Student: The target is a bacterial DUF2267 domain-containing protein: MAEDRDPQRRSGAPQDEEHAEERRELSIEERRARRSAMRASQTYARFIDHLCDRGGMSPSVAQQAAVSVLCGLEQRIQAEESQDLEAQLPRKLTELLHRCERHDADPRPSKFGRDELLKLVGEDLALNPDAVEPVVRAVMDAVRHQISEGEAEDVSAQLPADIRHLWLPTM

The starting binder is a nanobody, numbered sequentially along its chain: QVQLQESGGGLVQAGGSLRLSCAASGNTEDIFSPGWYRQAPGKEREFVAGINKEQENYADSVKGRFTISRDNAKNTVYLQMNSLKPEDTAVYYCAAYDRVRFRRYWGQGTQVTVSS

Predicted starting complex, target first:
Amino acid sequence: MAEDRDPQRRSGAPQDEEHAEERRELSIEERRARRSAMRASQTYARFIDHLCDRGGMSPSVAQQAAVSVLCGLEQRIQAEESQDLEAQLPRKLTELLHRCERHDADPRPSKFGRDELLKLVGEDLALNPDAVEPVVRAVMDAVRHQISEGEAEDVSAQLPADIRHLWLPTM
Amino acid sequence: QVQLQESGGGLVQAGGSLRLSCAASGNTEDIFSPGWYRQAPGKEREFVAGINKEQENYADSVKGRFTISRDNAKNTVYLQMNSLKPEDTAVYYCAAYDRVRFRRYWGQGTQVTVSS
Repeated sequence: MAEDRDPQRRSGAPQDEEHAEERRELSIEERRARRSAMRASQTYARFIDHLCDRGGMSPSVAQQAAVSVLCGLEQRIQAEESQDLEAQLPRKLTELLHRCERHDADPRPSKFGRDELLKLVGEDLALNPDAVEPVVRAVMDAVRHQISEGEAEDVSAQLPADIRHLWLPTM
Repeated sequence: QVQLQESGGGLVQAGGSLRLSCAASGNTEDIFSPGWYRQAPGKEREFVAGINKEQENYADSVKGRFTISRDNAKNTVYLQMNSLKPEDTAVYYCAAYDRVRFRRYWGQGTQVTVSS
């Protein structure tokens, strides 16, 4: 029995169980990393499911919508706040977010408001502009459900009023 | 990288039809949300039609007259434009989003002119 400290573990076993294992088993650190990755995957899946349900979109559209909206949102809050926000979001989402070219643009674009945010998201999704606001609201709602109320308030305080209106709950 | 090439623009009488094509080349397997946009002189670029996944979306001004379609085997997106009006005169742009690199690609545009 036993883990990664010894040779045969795991595979060969891993599984179990077979090797069985003298120390073909995973190390304590490897086990922790596996559990962390599994939780992160489940958290991301729950975020996407929430967004699909509330926004009426497929998982691939939901993923793109989330990245596009967060990419724009984080351009309107301070970098320190972006770090705090991302610490509470699913890691897979934040990894995808950092692939967005606009996210890390240098120099940063001119300050923009609601209309430009909706335009950019709509173009990323090939949506009629009139259909974009519900999608943006659904993403922001899903984000708020993932983070603390204190973090949601901190984000709100940094947003211009027209974007803050999209961020705040409609009820 | 992805390159987009539009074709099929030209001069046509009101009431006529044109079919625009947008051929994609390069790493096309990850293209997401292809669409058509247009820009008339002195105006902002506006959405015409798009596909995201299996849903087609249209601007109100073109519903019933324009049809977007996609041929994945040819990596080409089409815009069938029927019942053209002088107000449809514009440069038409194809666009698509690369969901691996999270960037948008645009074609160079093709002119459509609808005469009375």

How does it sit?

Tutor: Its CDR1 and CDR2 meet the target's helix around V61 and the stretch from D124 to N128. CDR3 reaches target V67 and L96 to E101, while framework residues rest on target E123 and A126 to P129. All structures and binding effects here come from computation, with nothing measured. Each step is compared with the reference, the best design so far.

Student: Binder R101, in CDR3, only grazes target R99 and E101. Is the R101→F variant predicted to bind weaker or stronger than the reference?

Tutor: Probably neither, so the reference stays. The ring just brushes target R99, suggesting this position contributes little directly.

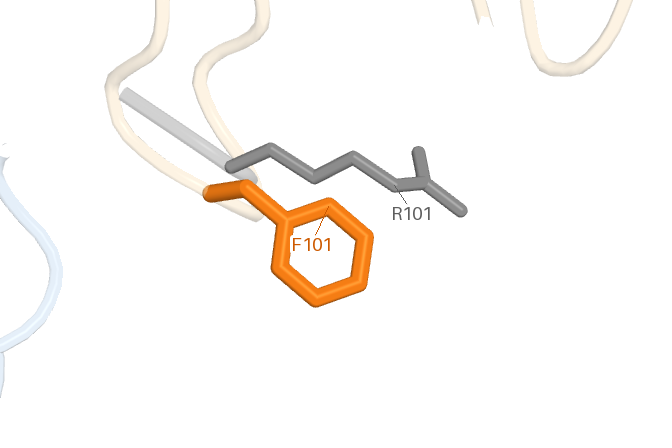
R101→F, with no target residue near enough to draw; close-ups show old side chains gray, new ones orange and target residues blue. The close-ups each come from a single predicted structure, whose polar contacts are dashed; only those that persist from model to model count as bonds in the text.

Student: Binder F102 lies against target V67, L96, R99 and C100. Is F102→Y good or bad for predicted binding?

Tutor: Good, by prediction, and it becomes the reference. Tyrosine keeps target R99 and C100, leaves V67 and L96, and makes a backbone-to-backbone hydrogen bond with E101. A slight reseating of the loop may be what helps.

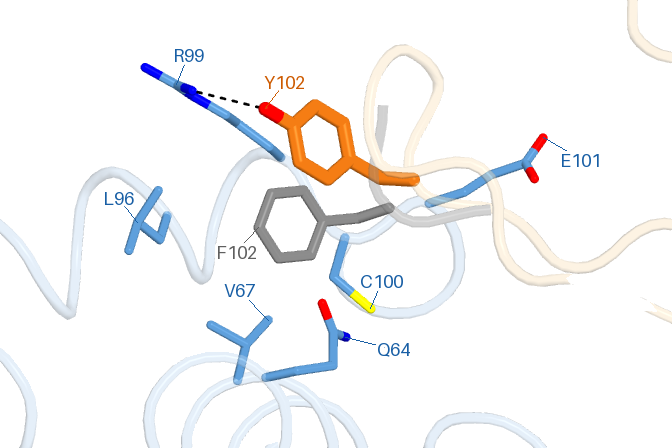
F102→Y among target V67, L96, R99, C100 and E101.

Student: In CDR2, N57 hydrogen-bonds to the backbone of target A126. What would you anticipate from N57→Y?

Tutor: A steep predicted decline. No reliable binding arrangement emerges, perhaps because a ring cannot fit where the small amide reaches the backbone.

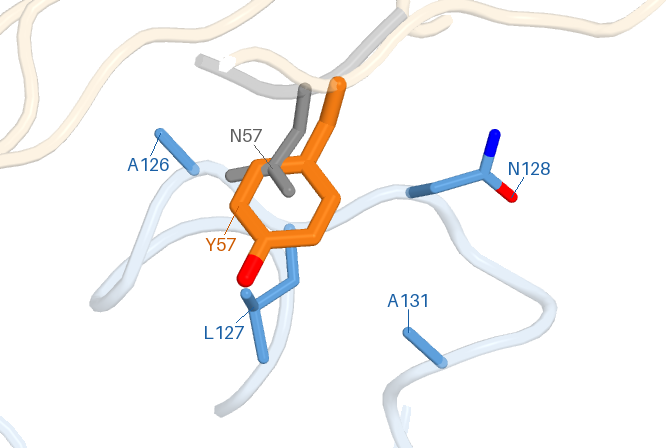
N57→Y beside target A126, L127 and N128.

Student: Binder Y97, in CDR3, rests on target Q64 and D124. Is the Y97→K variant expected to bind weaker or stronger?

Tutor: Much weaker, the predictions suggest. The complex cannot be placed with confidence. Lysine could in principle pair with the aspartate, but the ring's broad surface seems to matter more.

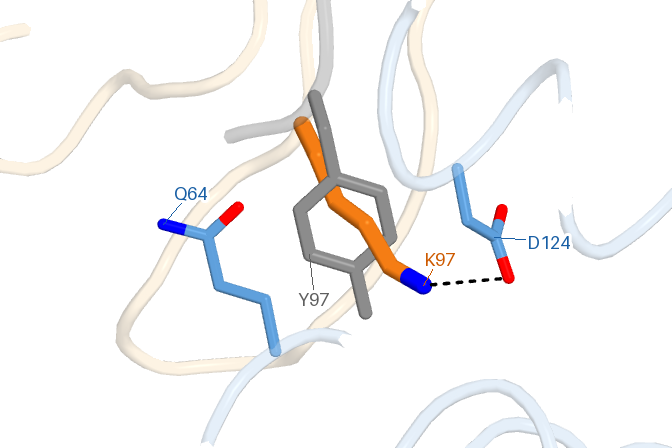
Y97→K near target Q64 and D124.

Student: G50, in CDR2, scarcely meets target A126. Is G50→F good or bad?

Tutor: Very bad, the predictions say, with no convincing docking. Glycine probably leaves room for the target's loop, which a phenyl ring would crowd.

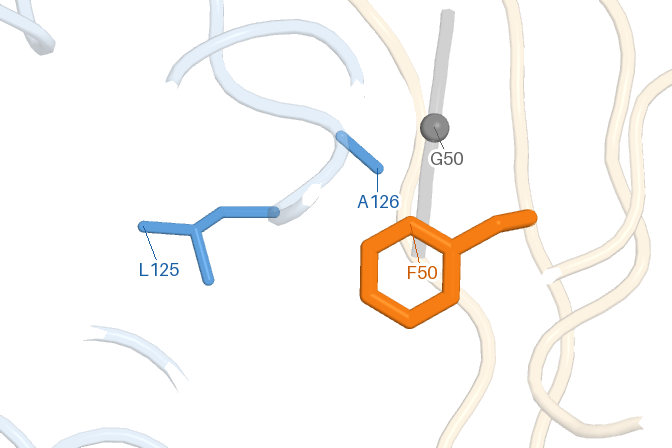
G50→F facing target L125 and A126.

Student: Binder Y97 lies on target Q64 and D124, and binder Y102 on target R99 and C100, bonding to E101's backbone. What about Y97→N with Y102→K?

Tutor: I would expect a decline. The asparagine hydrogen-bonds to target E123's backbone and the lysine forms a salt bridge with target E101, but the binder shifts, pulling its F32 off target V61 and Q64. The new polar contacts apparently cannot replace the rings, though neither substitution can be blamed alone.

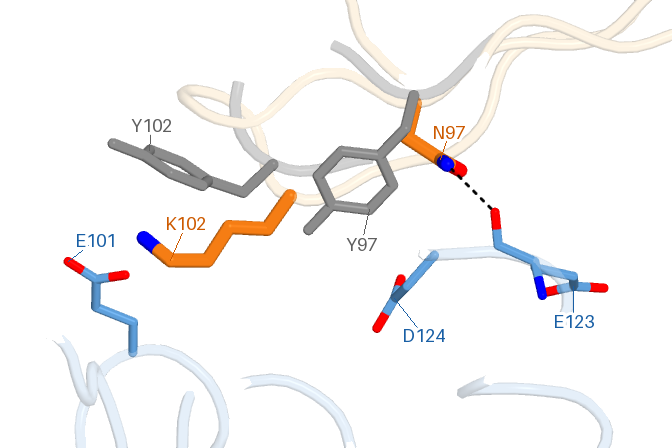
Y97→N and Y102→K near target E101, E123 and D124, with the old binder laid onto the new pose.

Student: N52, in CDR2, touches target V61 and hydrogen-bonds to L125's backbone. Is predicted binding weaker or stronger with N52→R?

Tutor: Far weaker, most likely. No dependable pose is found; a long, charged side chain may not suit this snug, partly hydrophobic spot.

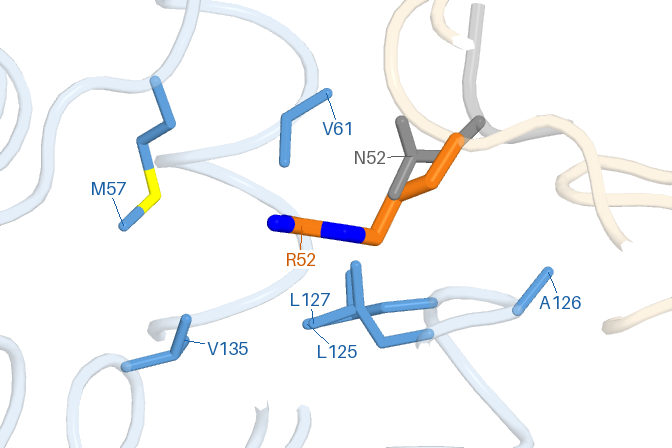
N52→R laid onto the earlier pose, near target V61, L125 and A126.

Student: Back at binder N57 and its bond to target A126's backbone, is N57→D good or bad?

Tutor: Predicted to be very bad. Aspartate bonds to target N128's backbone instead, and binder S33 loses its bond to target D124. Aspartate matches asparagine in size but cannot donate a hydrogen bond, so the position seems to need a donor as well as compactness.

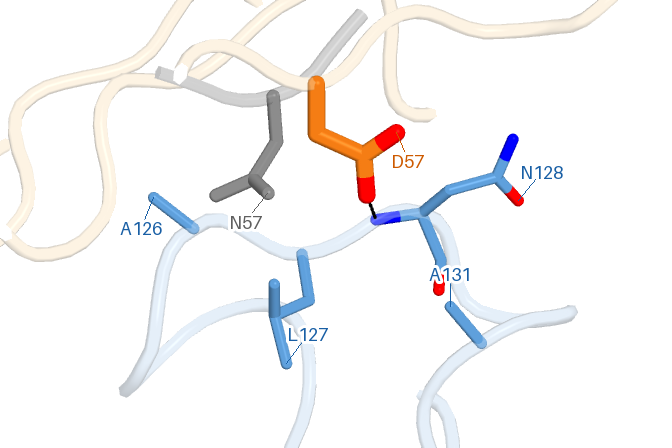
N57→D beside target A126, L127 and N128.

Student: Binder N57 holds that same backbone, and nearby A59 skims target N128. What would you anticipate from N57→W with A59→M?

Tutor: A large predicted decline, with no credible pose. Bulk at 57 could account for it, as with tyrosine, but the methionine's share is unknown.

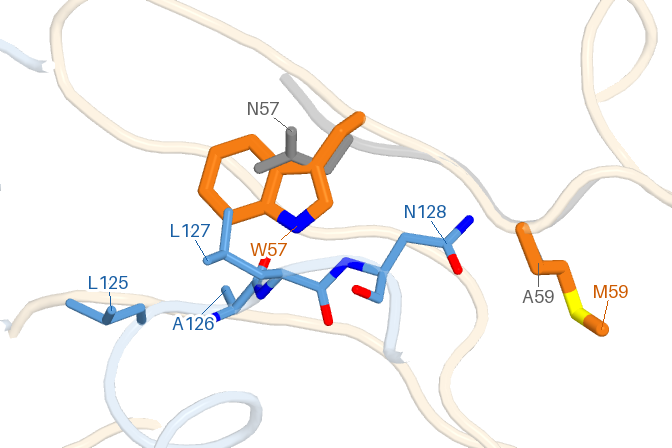
N57→W and A59→M laid onto the earlier pose, along target L125 to N128.

Student: The binder's R99, in CDR3, hydrogen-bonds to target S60. Is modelled binding weaker or stronger with R99→T?

Tutor: Probably about equal, so the reference stands. Threonine leans on target Q64, as does binder Y102, which loses its backbone bond to target E101. The link to S60 looks dispensable.

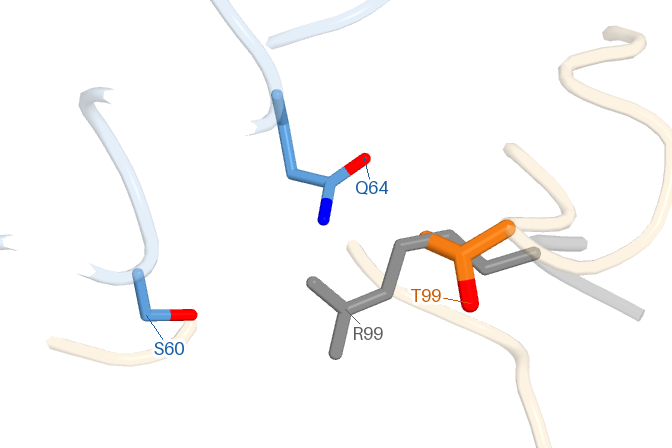
Binder R99→T near target S60 and Q64.

Student: S33, in CDR1, bonds to target D124's backbone and nestles against L125 and A126. Is S33→K good or bad?

Tutor: Very bad, as modelled, and the docking becomes uncertain. Serine fits close against the target's main chain, where lysine probably has no room despite the acids nearby.

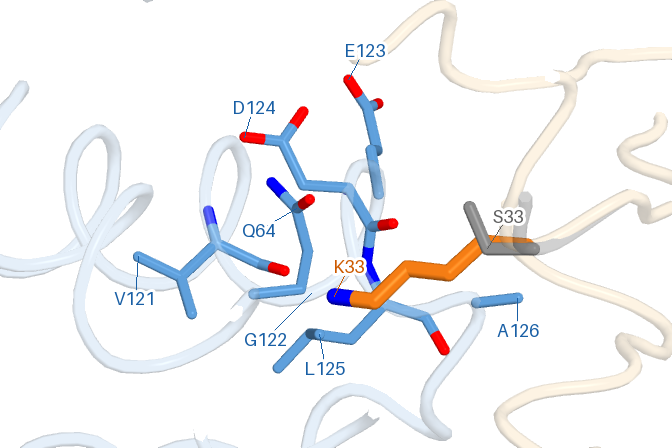
S33→K laid onto the earlier pose, near target Q64 and E123 to A126.

Student: Binder R101 still only grazes target R99 and E101. What would R101→K do?

Tutor: A decline is predicted. Lysine also makes only glancing contact, while binder F32 loses target V61 and binder S33 its bond to target D124. The local contacts don't explain why so mild a substitution disturbs CDR1.

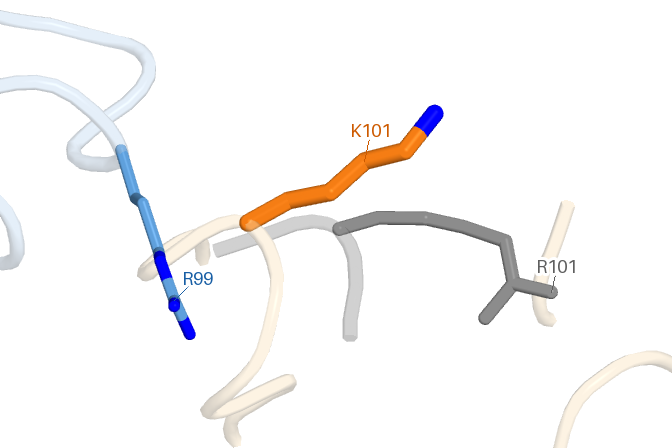
Binder R101→K near target R99.

Student: Binder N52 sits on target V61 and bonds to L125's backbone. Would N52→E make the computed binding weaker or stronger?

Tutor: Much weaker, most likely, with no trustworthy pose. Since both charges fare badly, a short, neutral hydrogen-bonding side chain appears to suit this spot.

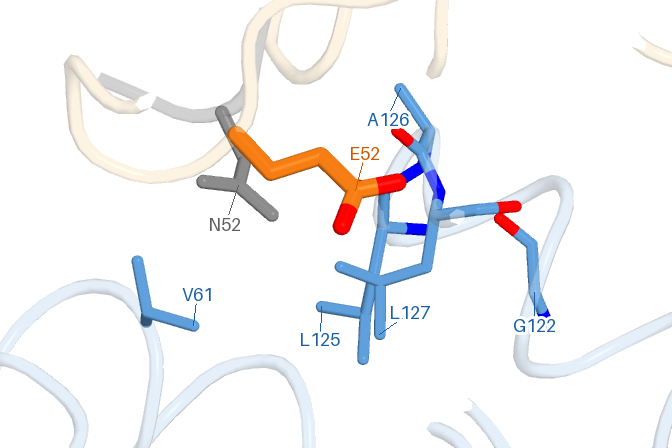
N52→E laid onto the earlier pose, near target V61, L125 and A126.

Student: Binder R99 has its hydrogen bond to target S60. Is R99→G good or bad?

Tutor: Good, by prediction, and this is the new reference. The glycine backbone bonds to target Q64, and binder R104 gains a bond to target L120's backbone, though binder Y97 leaves Q64. Glycine may let the loop settle in a way arginine and threonine do not.

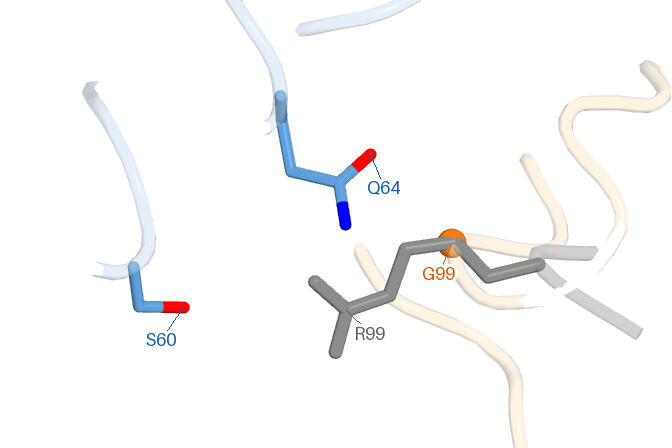
Binder R99→G near target S60 and Q64.

Student: E54, in CDR2, hydrogen-bonds to target S58. What would you anticipate from E54→A?

Tutor: A predicted decline. Alanine makes no lasting contact, and binder F32 slips off target L125. Glutamate's reach probably secures this edge of the interface.

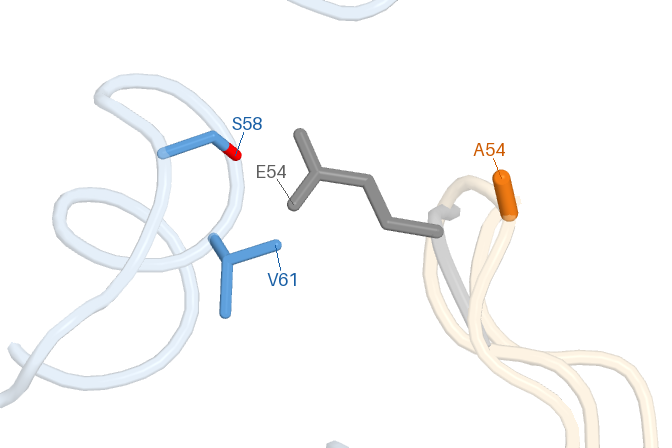
E54→A near target S58 and V61.

Student: F32, in CDR1, covers target V61, Q64 and L125. Is binding expected to be weaker or stronger with F32→E?

Tutor: Weaker, most likely. Glutamate finds no steady partner, and target Q64 bonds to binder S33 instead of G99. A charge is presumably a poor cover for valine and leucine.

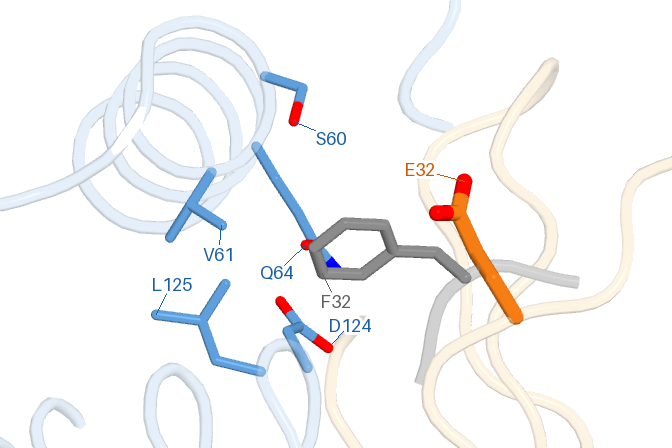
F32→E near target V61, Q64 and L125.

Student: P34, in CDR1, barely reaches target A126, and V100, in CDR3, barely reaches target R99. Is P34→M with V100→Y good or bad?

Tutor: Good, in the predictions, so the reference takes both. Methionine still only brushes target A126, tyrosine rests on target R99, and binder E54 settles against target S58 and V61. A ring against arginine is a plausible gain, but neither substitution is tested alone.

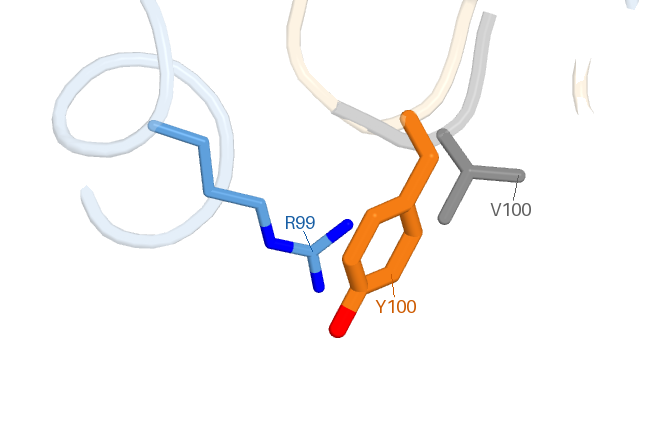
V100→Y, made together with P34→M, beside target R99.

Student: Binder Y100 rests on target R99, and binder Y102 now lies against target V67, L96, R99 and C100. What about Y100→R with Y102→F?

Tutor: Essentially no predicted change, so the reference stays. Phenylalanine keeps the same partners, while the new arginine sits near the like-charged target R99. Both substitutions may be mild, or their effects may offset each other.

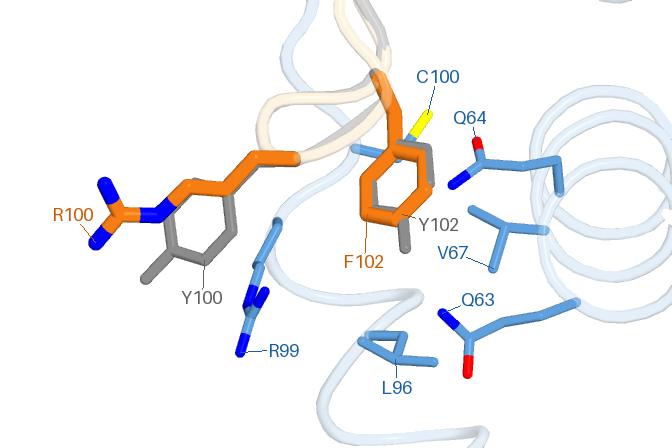
Y100→R and Y102→F near target V67, L96, R99 and C100.

Student: Which design comes out best overall?

Tutor: The one carrying P34→M, R99→G, V100→Y and F102→Y, confidently modelled and predicted to bind far better than the start: QVQLQESGGGLVQAGGSLRLSCAASGNTEDIFSMGWYRQAPGKEREFVAGINKEQENYADSVKGRFTISRDNAKNTVYLQMNSLKPEDTAVYYCAAYDGYRYRRYWGQGTQVTVSS

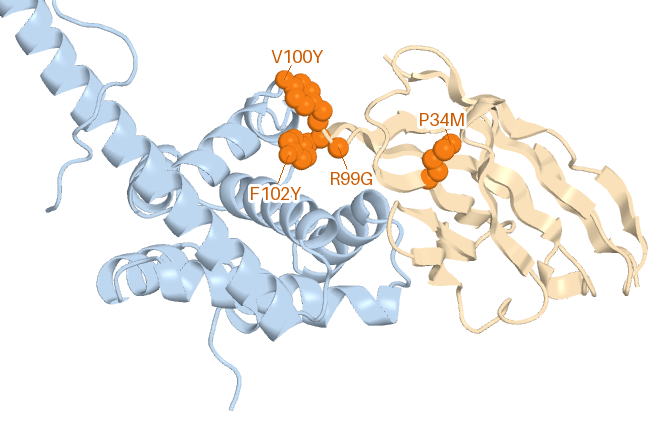
The final complex, target pale blue and binder pale orange, with side chains that differ from the start as orange spheres.

Student: So what does this target want from a binder?

Tutor: The predictions favor small, neutral hydrogen-bonding side chains against the target's backbone from D124 to A126: binder S33, N52 and N57, with G50 leaving room. Bulk or charge is the main thing to avoid there, even a substitution as modest as asparagine to aspartate at 57.

They also favor aromatic rings: binder F32 over target V61 and L125, Y97 on target D124, and a ring at 102 against target V67, L96, R99 and C100. Trading these for charged or small polar residues is disfavored. Glycine suits binder position 99, and E54 is worth keeping for target S58. Binder M34 and Y100 are supported only as a pair.

Binder R103 and R104 form salt bridges with target E101, E123 and D124, and framework Y37, F47 and W106 add packing, though none of these is varied. Throughout, the predictions favor a close fit to the target's backbone and hydrophobic patches over added charge.